Designing a minibinder against a Uma2 family endonuclease

The starting design is a 91-residue minibinder that rests a loop and two helices against a Uma2 family endonuclease from Micromonosporaceae. All structures and binding outcomes here are computed predictions, with no measured affinities behind them.

Target sequence: MVALEEECPDDYDVTQAVEVRINRTRSFIPDVLVTTSTAAAREPSRYEAHEVVLAVEIVSPSTRSIDRVLKPTLYAQAGIPFYWRIEVEDDGLVVHTYKIDAVNEVYLETGRWTKFVDTGEPFPVNLSVDRITPRRR

Starting binder sequence: NDEEEEELLQPGPLKPSEVEADDDDGGGDGELKELKRNARIKKILIKNSRKQIKKYKDDPDHRELVEILRRYLRKNKRRLKEVKRKIRRRQ

The predicted pose of the binder on its target:
Amino acid sequence: MVALEEECPDDYDVTQAVEVRINRTRSFIPDVLVTTSTAAAREPSRYEAHEVVLAVEIVSPSTRSIDRVLKPTLYAQAGIPFYWRIEVEDDGLVVHTYKIDAVNEVYLETGRWTKFVDTGEPFPVNLSVDRITPRRR
Amino acid sequence: NDEEEEELLQPGPLKPSEVEADDDDGGGDGELKELKRNARIKKILIKNSRKQIKKYKDDPDHRELVEILRRYLRKNKRRLKEVKRKIRRRQ
Repeated sequence: MVALEEECPDDYDVTQAVEVRINRTRSFIPDVLVTTSTAAAREPSRYEAHEVVLAVEIVSPSTRSIDRVLKPTLYAQAGIPFYWRIEVEDDGLVVHTYKIDAVNEVYLETGRWTKFVDTGEPFPVNLSVDRITPRRR
Repeated sequence: NDEEEEELLQPGPLKPSEVEADDDDGGGDGELKELKRNARIKKILIKNSRKQIKKYKDDPDHRELVEILRRYLRKNKRRLKEVKRKIRRRQ
């Protein structure tokens, strides 16, 4: 998370523990957010979905399976361009990266990373997966 | 049963291998290829949504999830019809 801030260009802002309004009746608090710098400059207590570039979720073994279905479905319907899912699998910590298919309102996996997240989207990122360690579980 | 639960957890995110269209059409019509890809994606989303709804429909703790999935299913069915119509016009 701190490592993502280090690579973040000036056009974007990385934050944690801020609510995002997904639709008229529902909000979530993603583990990490990337927003536009313009939106972050307002210092909001809650972002609107269109202000979010990337939502990052850390899924623990105790997280109900519904979080793996519900959240990415709603994030994609809200038009959030990028989504990362981080979880412990048989190989240890794994990062799944996704990009929205806006026409179909669904995420398509762009990578599965066990050592380094190496992607050009939403901006050039090269992060050791070991530096993205779950705080609990 | 755990494998079925994991498969049913993914009505949204898809792997590239699930959505790739065959490139053996030999076509110069990139729009037709994209329409066929979109139809394939819609069919997958419909199938996965039905499985998730079946899994959770009798669970009162998941009523809202089921409602969201039913709306998502209806939207994808409608859009699949539209995509199929566009495909017919180009063939």

In the binder's loop, Pro13 lies against the target's Pro72, Tyr98 and Tyr107, while Leu14 forms backbone hydrogen bonds with a target strand at Tyr107 and Glu109. The binder's second helix faces the target's Asp101, Asn104 and Val106. Its third helix lies across a target helix at Leu70, Thr73, Leu74 and Gln77, and forms salt bridges with the target's Arg26 and Glu105.

Each variant carries one mutation in the binder and is compared with the reference, the best design so far. A mutation is carried forward only if its variant ranks higher. The starting design is the first reference.

1. What does I41M do in the binder's second helix? The variant is predicted to bind worse. Ile41 rests against the target's Asn104, and the longer methionine keeps that contact while also reaching Val106 and Leu108. The added reach brings no benefit, perhaps because a flexible chain fills this space less snugly than compact, branched isoleucine.

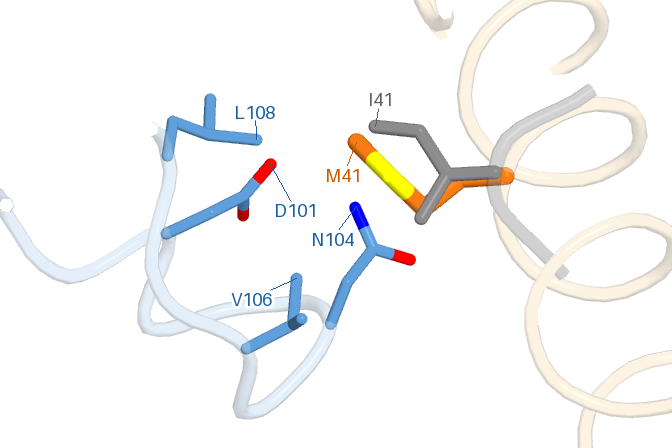
The I41M site near the target's Asp101, Asn104, Val106 and Leu108, with the old side chain gray, the new one orange and target residues blue. Throughout, dashed lines are the polar contacts of just the one model drawn; the description keeps to bonds found in a majority of the models.

2. How does L9Y, in the binder's loop, compare? It ranks about level with the reference, so leucine stays. Neither Leu9 nor the tyrosine holds a consistent contact with the target, which probably leaves the aromatic ring and its hydroxyl with little to contribute.

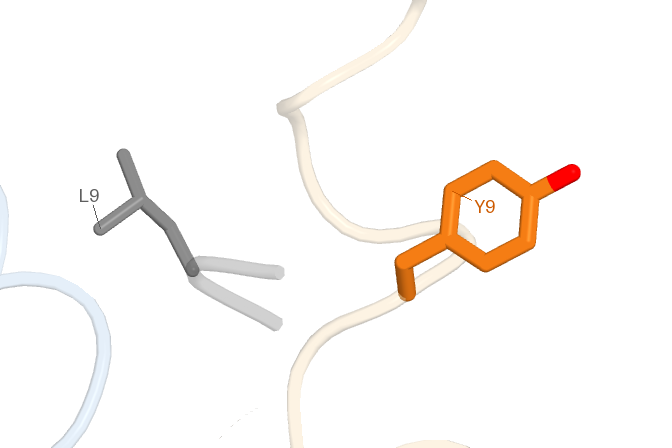
The L9Y site, with the old binder laid onto the new pose and no target residue close enough to be drawn.

3. What follows from L45Y in the second helix? Predicted binding is far worse. Leu45 makes a nonpolar contact with the target's Val106, whereas the tyrosine variant cannot be placed reliably on the target. A bulky ring with a polar tip may not fit here, although the uncertain pose cannot establish a particular clash.

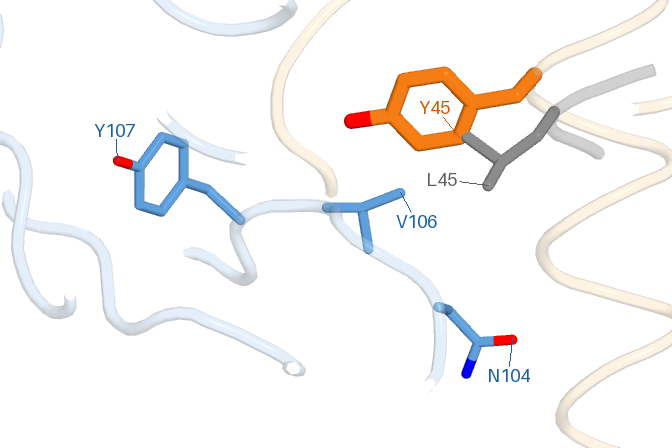
The L45Y site with the target's Asn104, Val106 and Tyr107.

4. How does I41L fare at the position facing the target's Asn104? This variant ranks lower. Leucine touches Asn104 as isoleucine does, but elsewhere the binder's Val19 loses contact with the target's Leu108. The two side chains have the same size and differ in where they branch, which suggests that shape matters here as well as nonpolar character.

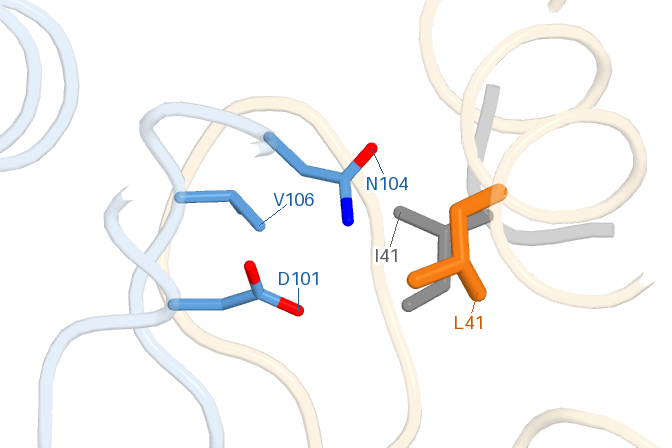
The I41L site with the target's Asp101, Asn104 and Val106.

5. What is the effect of N38H, one helical turn earlier? The model predicts worse binding. The binder's Asn38 hydrogen-bonds to the target's Asn104, and histidine also makes such a bond while adding contact with Val103. These contacts do not explain the decline, though the smaller amide may simply sit more comfortably against this target loop.

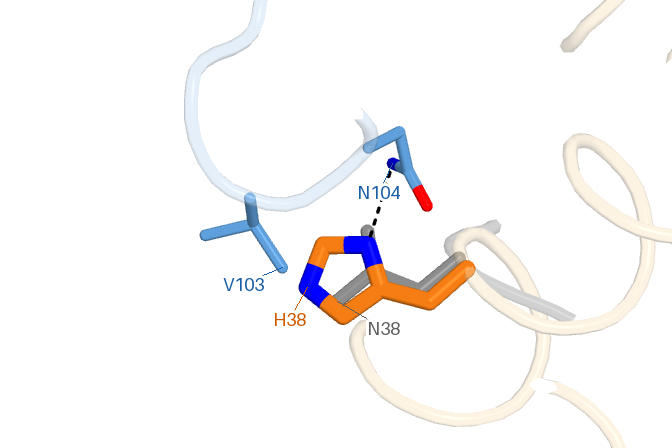
The N38H site with the target's Val103 and Asn104.

6. Where does L14F, in the binder's loop, place the design? It ranks below the reference. Phenylalanine keeps leucine's contact with the target's Val106 and its backbone bonds to Tyr107 and Glu109, and it also touches Leu108. However, the binder's Val19 parts from Leu108, and its Tyr72 loses a hydrogen bond to the backbone of the target's Glu105. The ring may be accommodated at the cost of shifting other parts of the interface.

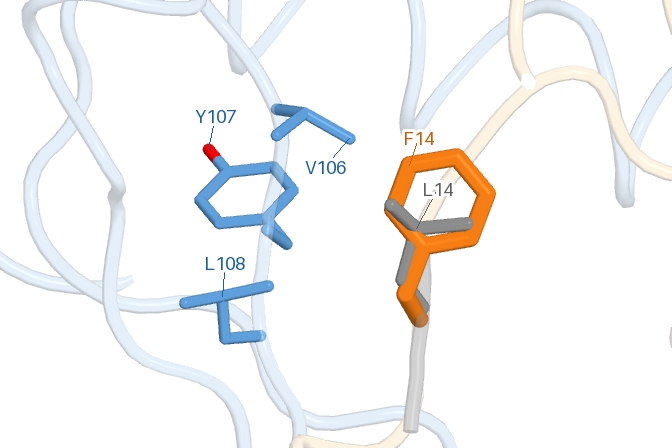
The L14F site with the target's Val106, Tyr107 and Leu108.

7. What happens with L9I in the same loop? Predicted binding is essentially unchanged, and the mutation is not kept. Isoleucine, like leucine and tyrosine, finds no lasting partner on the target. In this reference, the side chain at position 9 appears to matter little.

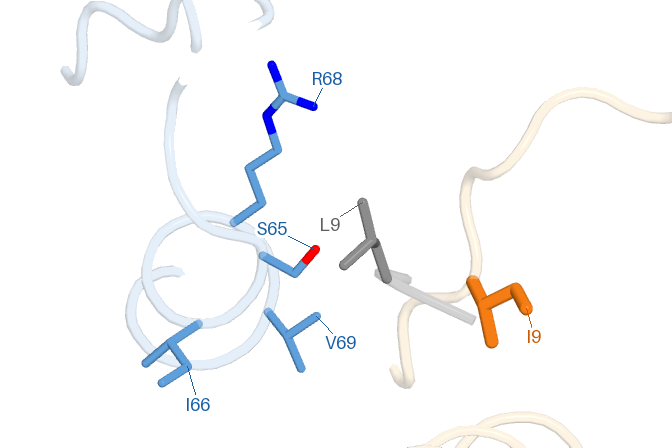
The L9I site with the target's Ser65, Ile66, Arg68 and Val69.

8. How does L14I sit with the target strand? The variant is predicted to bind worse. Isoleucine retains the Val106 contact and the backbone bonds, and it reaches the target's Leu108. The binder's Asn38 settles closer against the target's Asn104, but its Val19 again loses Leu108. With gains and losses mixed, the cause is unclear, although branching next to the backbone may suit the site less well than leucine's shape.

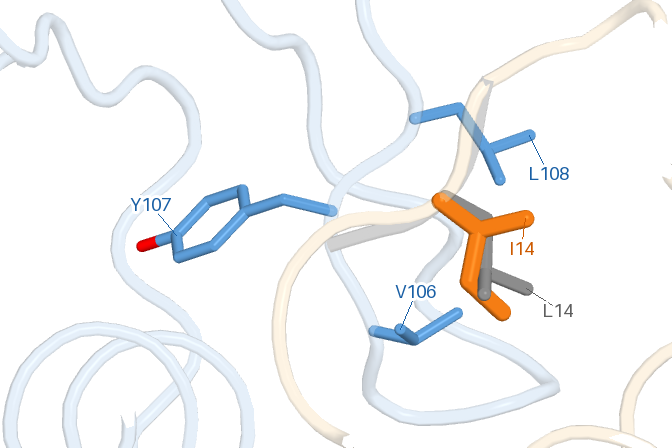
The L14I site with the target's Val106, Tyr107 and Leu108.

9. What comes of I41A in the second helix? The design ranks far lower. Isoleucine's contact with the target's Asn104 gives way to a complex with no dependable binding arrangement. Alanine suits helices well, so the likelier problem is lost bulk, either at the interface or within the binder. Together with methionine and leucine, it suggests that this position needs both isoleucine's volume and its shape.

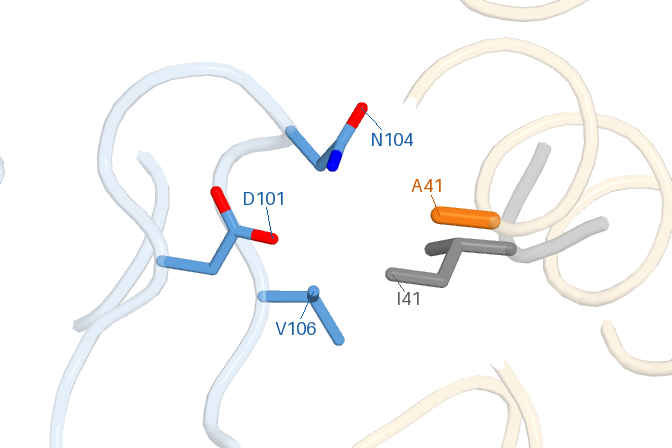
The I41A site with the target's Asp101, Asn104 and Val106.

10. What does G12A do in the binder's loop? It is predicted to bind better and becomes the reference. Gly12 only grazes the target's Thr73, Val106 and Tyr107. Ala12 instead lies against Val69, a contact the binder's Pro11 gives up, and forms a backbone-to-backbone hydrogen bond with Arg68. The binder's Leu9 also gains a backbone hydrogen bond to Arg68, and its Asn38 nestles against Asn104. Alanine allows fewer backbone conformations than glycine, so it plausibly steadies the loop against the target helix while offering a methyl group to valine.

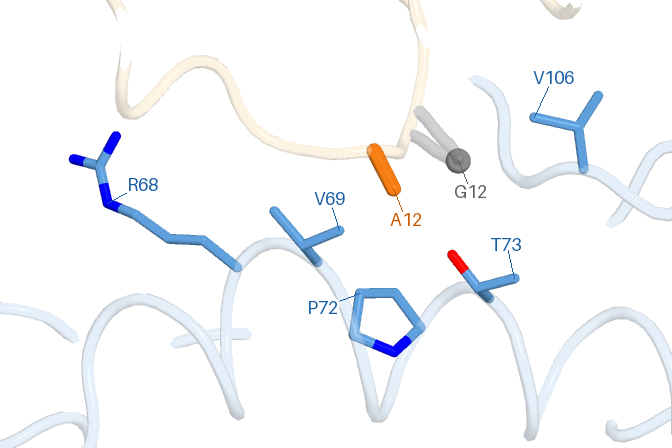
The G12A site with the target's Arg68, Val69, Pro72, Thr73 and Val106.

11. With Ala12 in place, how does R79L in the third helix compare? The ranking hardly moves, and arginine stays. Arg79 forms a salt bridge with the target's Glu105, while leucine makes no persistent contact. The bridge seems dispensable, possibly because the binder's Lys75 already pairs with the same glutamate.

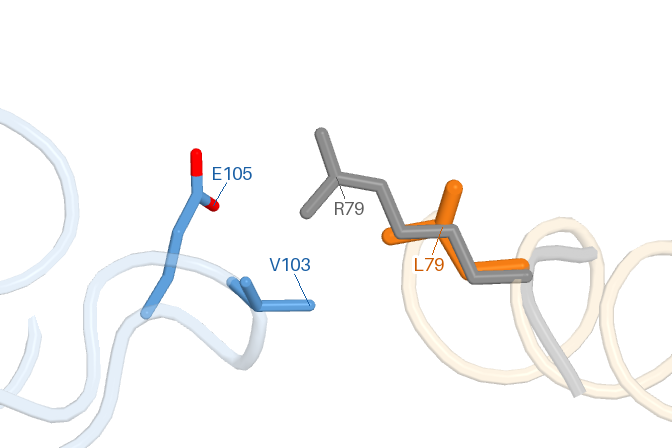
The R79L site with the target's Val103 and Glu105.

12. What is the result of R37P in the second helix? This variant is predicted to bind far worse. Arg37 forms a salt bridge with the target's Asp101, and proline does not engage the target. The binder's Leu9 and Ala12 also lose their bonds to Arg68, and its Asn38 fits less closely against Asn104. Proline both removes the charge and lacks the backbone NH that a helix uses, so the lost bridge cannot be separated from possible helix distortion.

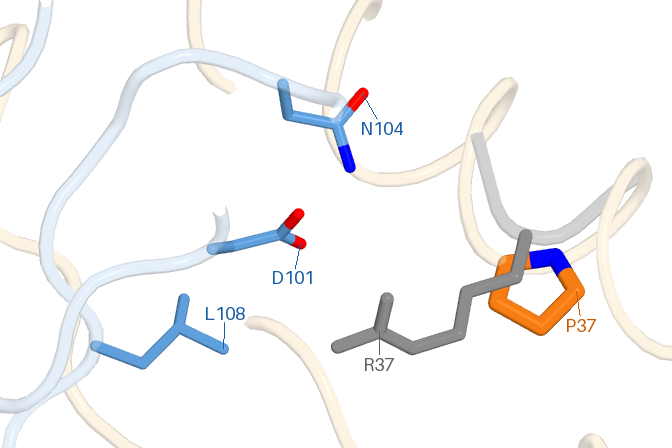
The R37P site with the target's Asp101, Asn104 and Leu108.

13. How does the loop respond to L14E? The variant falls far down the ranking. In the current reference, Leu14 touches the target's Val106 and Leu108 and is bonded through its backbone to Tyr107 and Glu109. Glutamate gives all this up and merely brushes Glu109. The binder's Leu9 and Ala12 lose their bonds to Arg68, and Ala12 leaves Val69. A negative charge is probably a poor match for a nonpolar patch beside another glutamate, and the disturbance appears to spread along the loop.

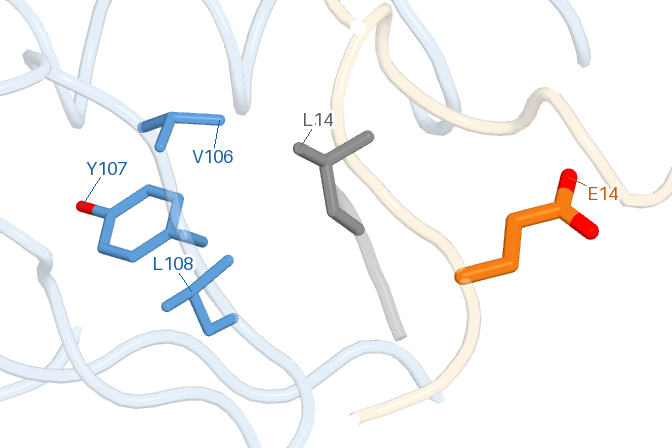
The L14E site with the target's Val106, Tyr107 and Leu108.

14. What does K42Y bring to the second helix? Binding is predicted to be far worse. Tyrosine hydrogen-bonds to the target's Asn104, as Lys42 does, and also leans against it. The larger change is in the binder's loop: Pro11 now meets the target's Pro72 and Tyr107, and Ala12 meets Tyr98, while the bonds to Arg68 and Ala12's contact with Val69 vanish. That rearrangement may account for the drop, though the local contacts do not show how tyrosine causes it.

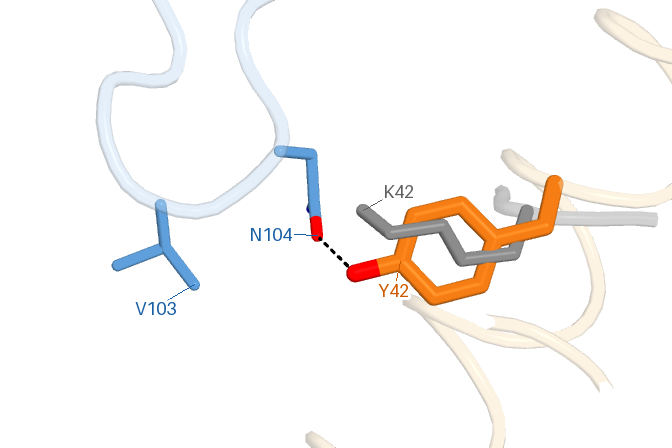
The K42Y site with the target's Val103 and Asn104.

15. Where does K75R, in the third helix, rank? It comes out roughly even with the reference, which keeps lysine. Both side chains form a salt bridge with the target's Glu105, and arginine also lies more closely against it. Either positive group seems to serve, with no evident reward for the added contact.

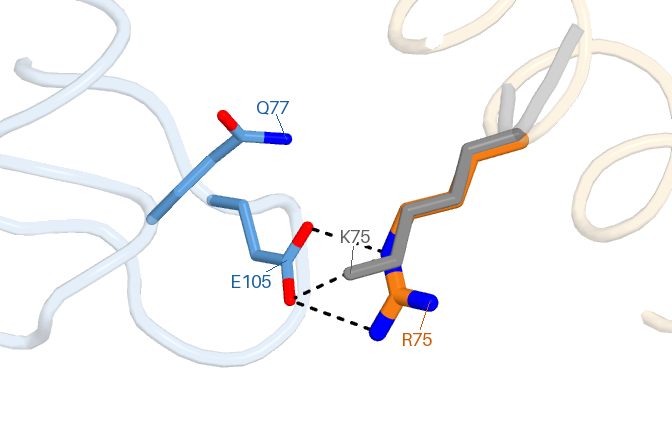
The K75R site with the target's Gln77 and Glu105.

16. What happens with L65M in the third helix? The variant ranks higher and becomes the reference. Leu65 touches the target's Val69 and Leu70, whereas methionine keeps Leu70 and trades Val69 for Ser65. Its longer, unbranched chain may follow the surface of the target helix more closely. The binder's Arg79 loses its salt bridge to Glu105, consistent with the earlier sign that this bridge is expendable.

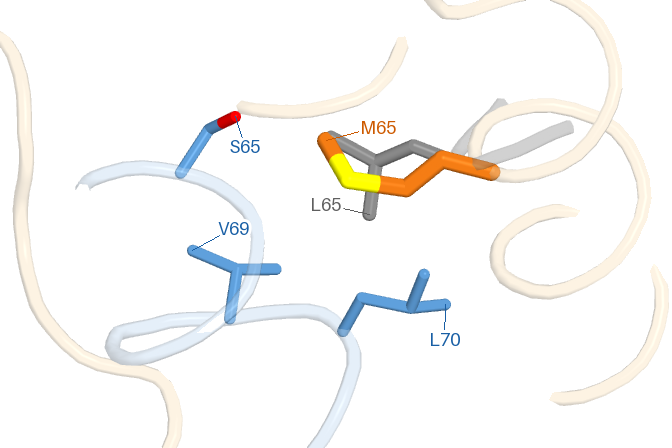
The L65M site with the target's Ser65, Val69 and Leu70.

The best design overall carries G12A and L65M. It is predicted to bind far better than the starting design, and its interface is modelled with confidence.

Final binder sequence: NDEEEEELLQPAPLKPSEVEADDDDGGGDGELKELKRNARIKKILIKNSRKQIKKYKDDPDHREMVEILRRYLRKNKRRLKEVKRKIRRRQ

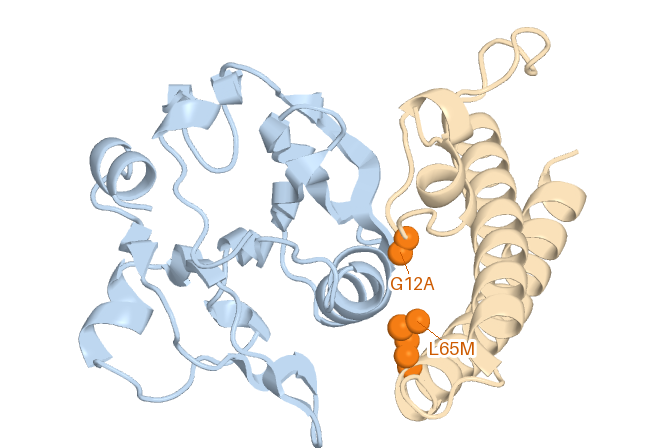
The whole final complex, with the target pale blue, the binder pale orange and the side chains that differ from the start shown as orange spheres.

The predictions favor a binder whose loop holds both the target helix at Arg68 and Val69 and the target strand from Val106 to Glu109. That means alanine rather than glycine at binder position 12, and leucine at 14, with its backbone bonded to the strand. Between them, the binder's Pro13 maintains its contacts with Pro72, Tyr98 and Tyr107, though it is never varied.

Against the target's Asp101, Asn104 and Val106, the favored second helix offers a positive Arg37, a small polar Asn38, a branched Ile41, a flexible Lys42 and a nonpolar Leu45. In the third helix, methionine is preferred to leucine at 65, facing the target's Ser65 and Leu70. The binder's Glu64, Ile68 and Tyr72 also contribute contacts but remain untested. Lysine or arginine serves at 75, the charge at 79 appears optional, and position 9 tolerates the replacements tried in the starting design.

The predictions weigh most heavily against glutamate at binder position 14, proline at 37, alanine at 41 and tyrosine at 42 or 45. They also disfavor phenylalanine or isoleucine at 14, histidine at 38, and methionine or leucine at 41. Several of these touch more of the target yet rank lower, so a side chain is best judged by its fit and by what the rest of the interface retains.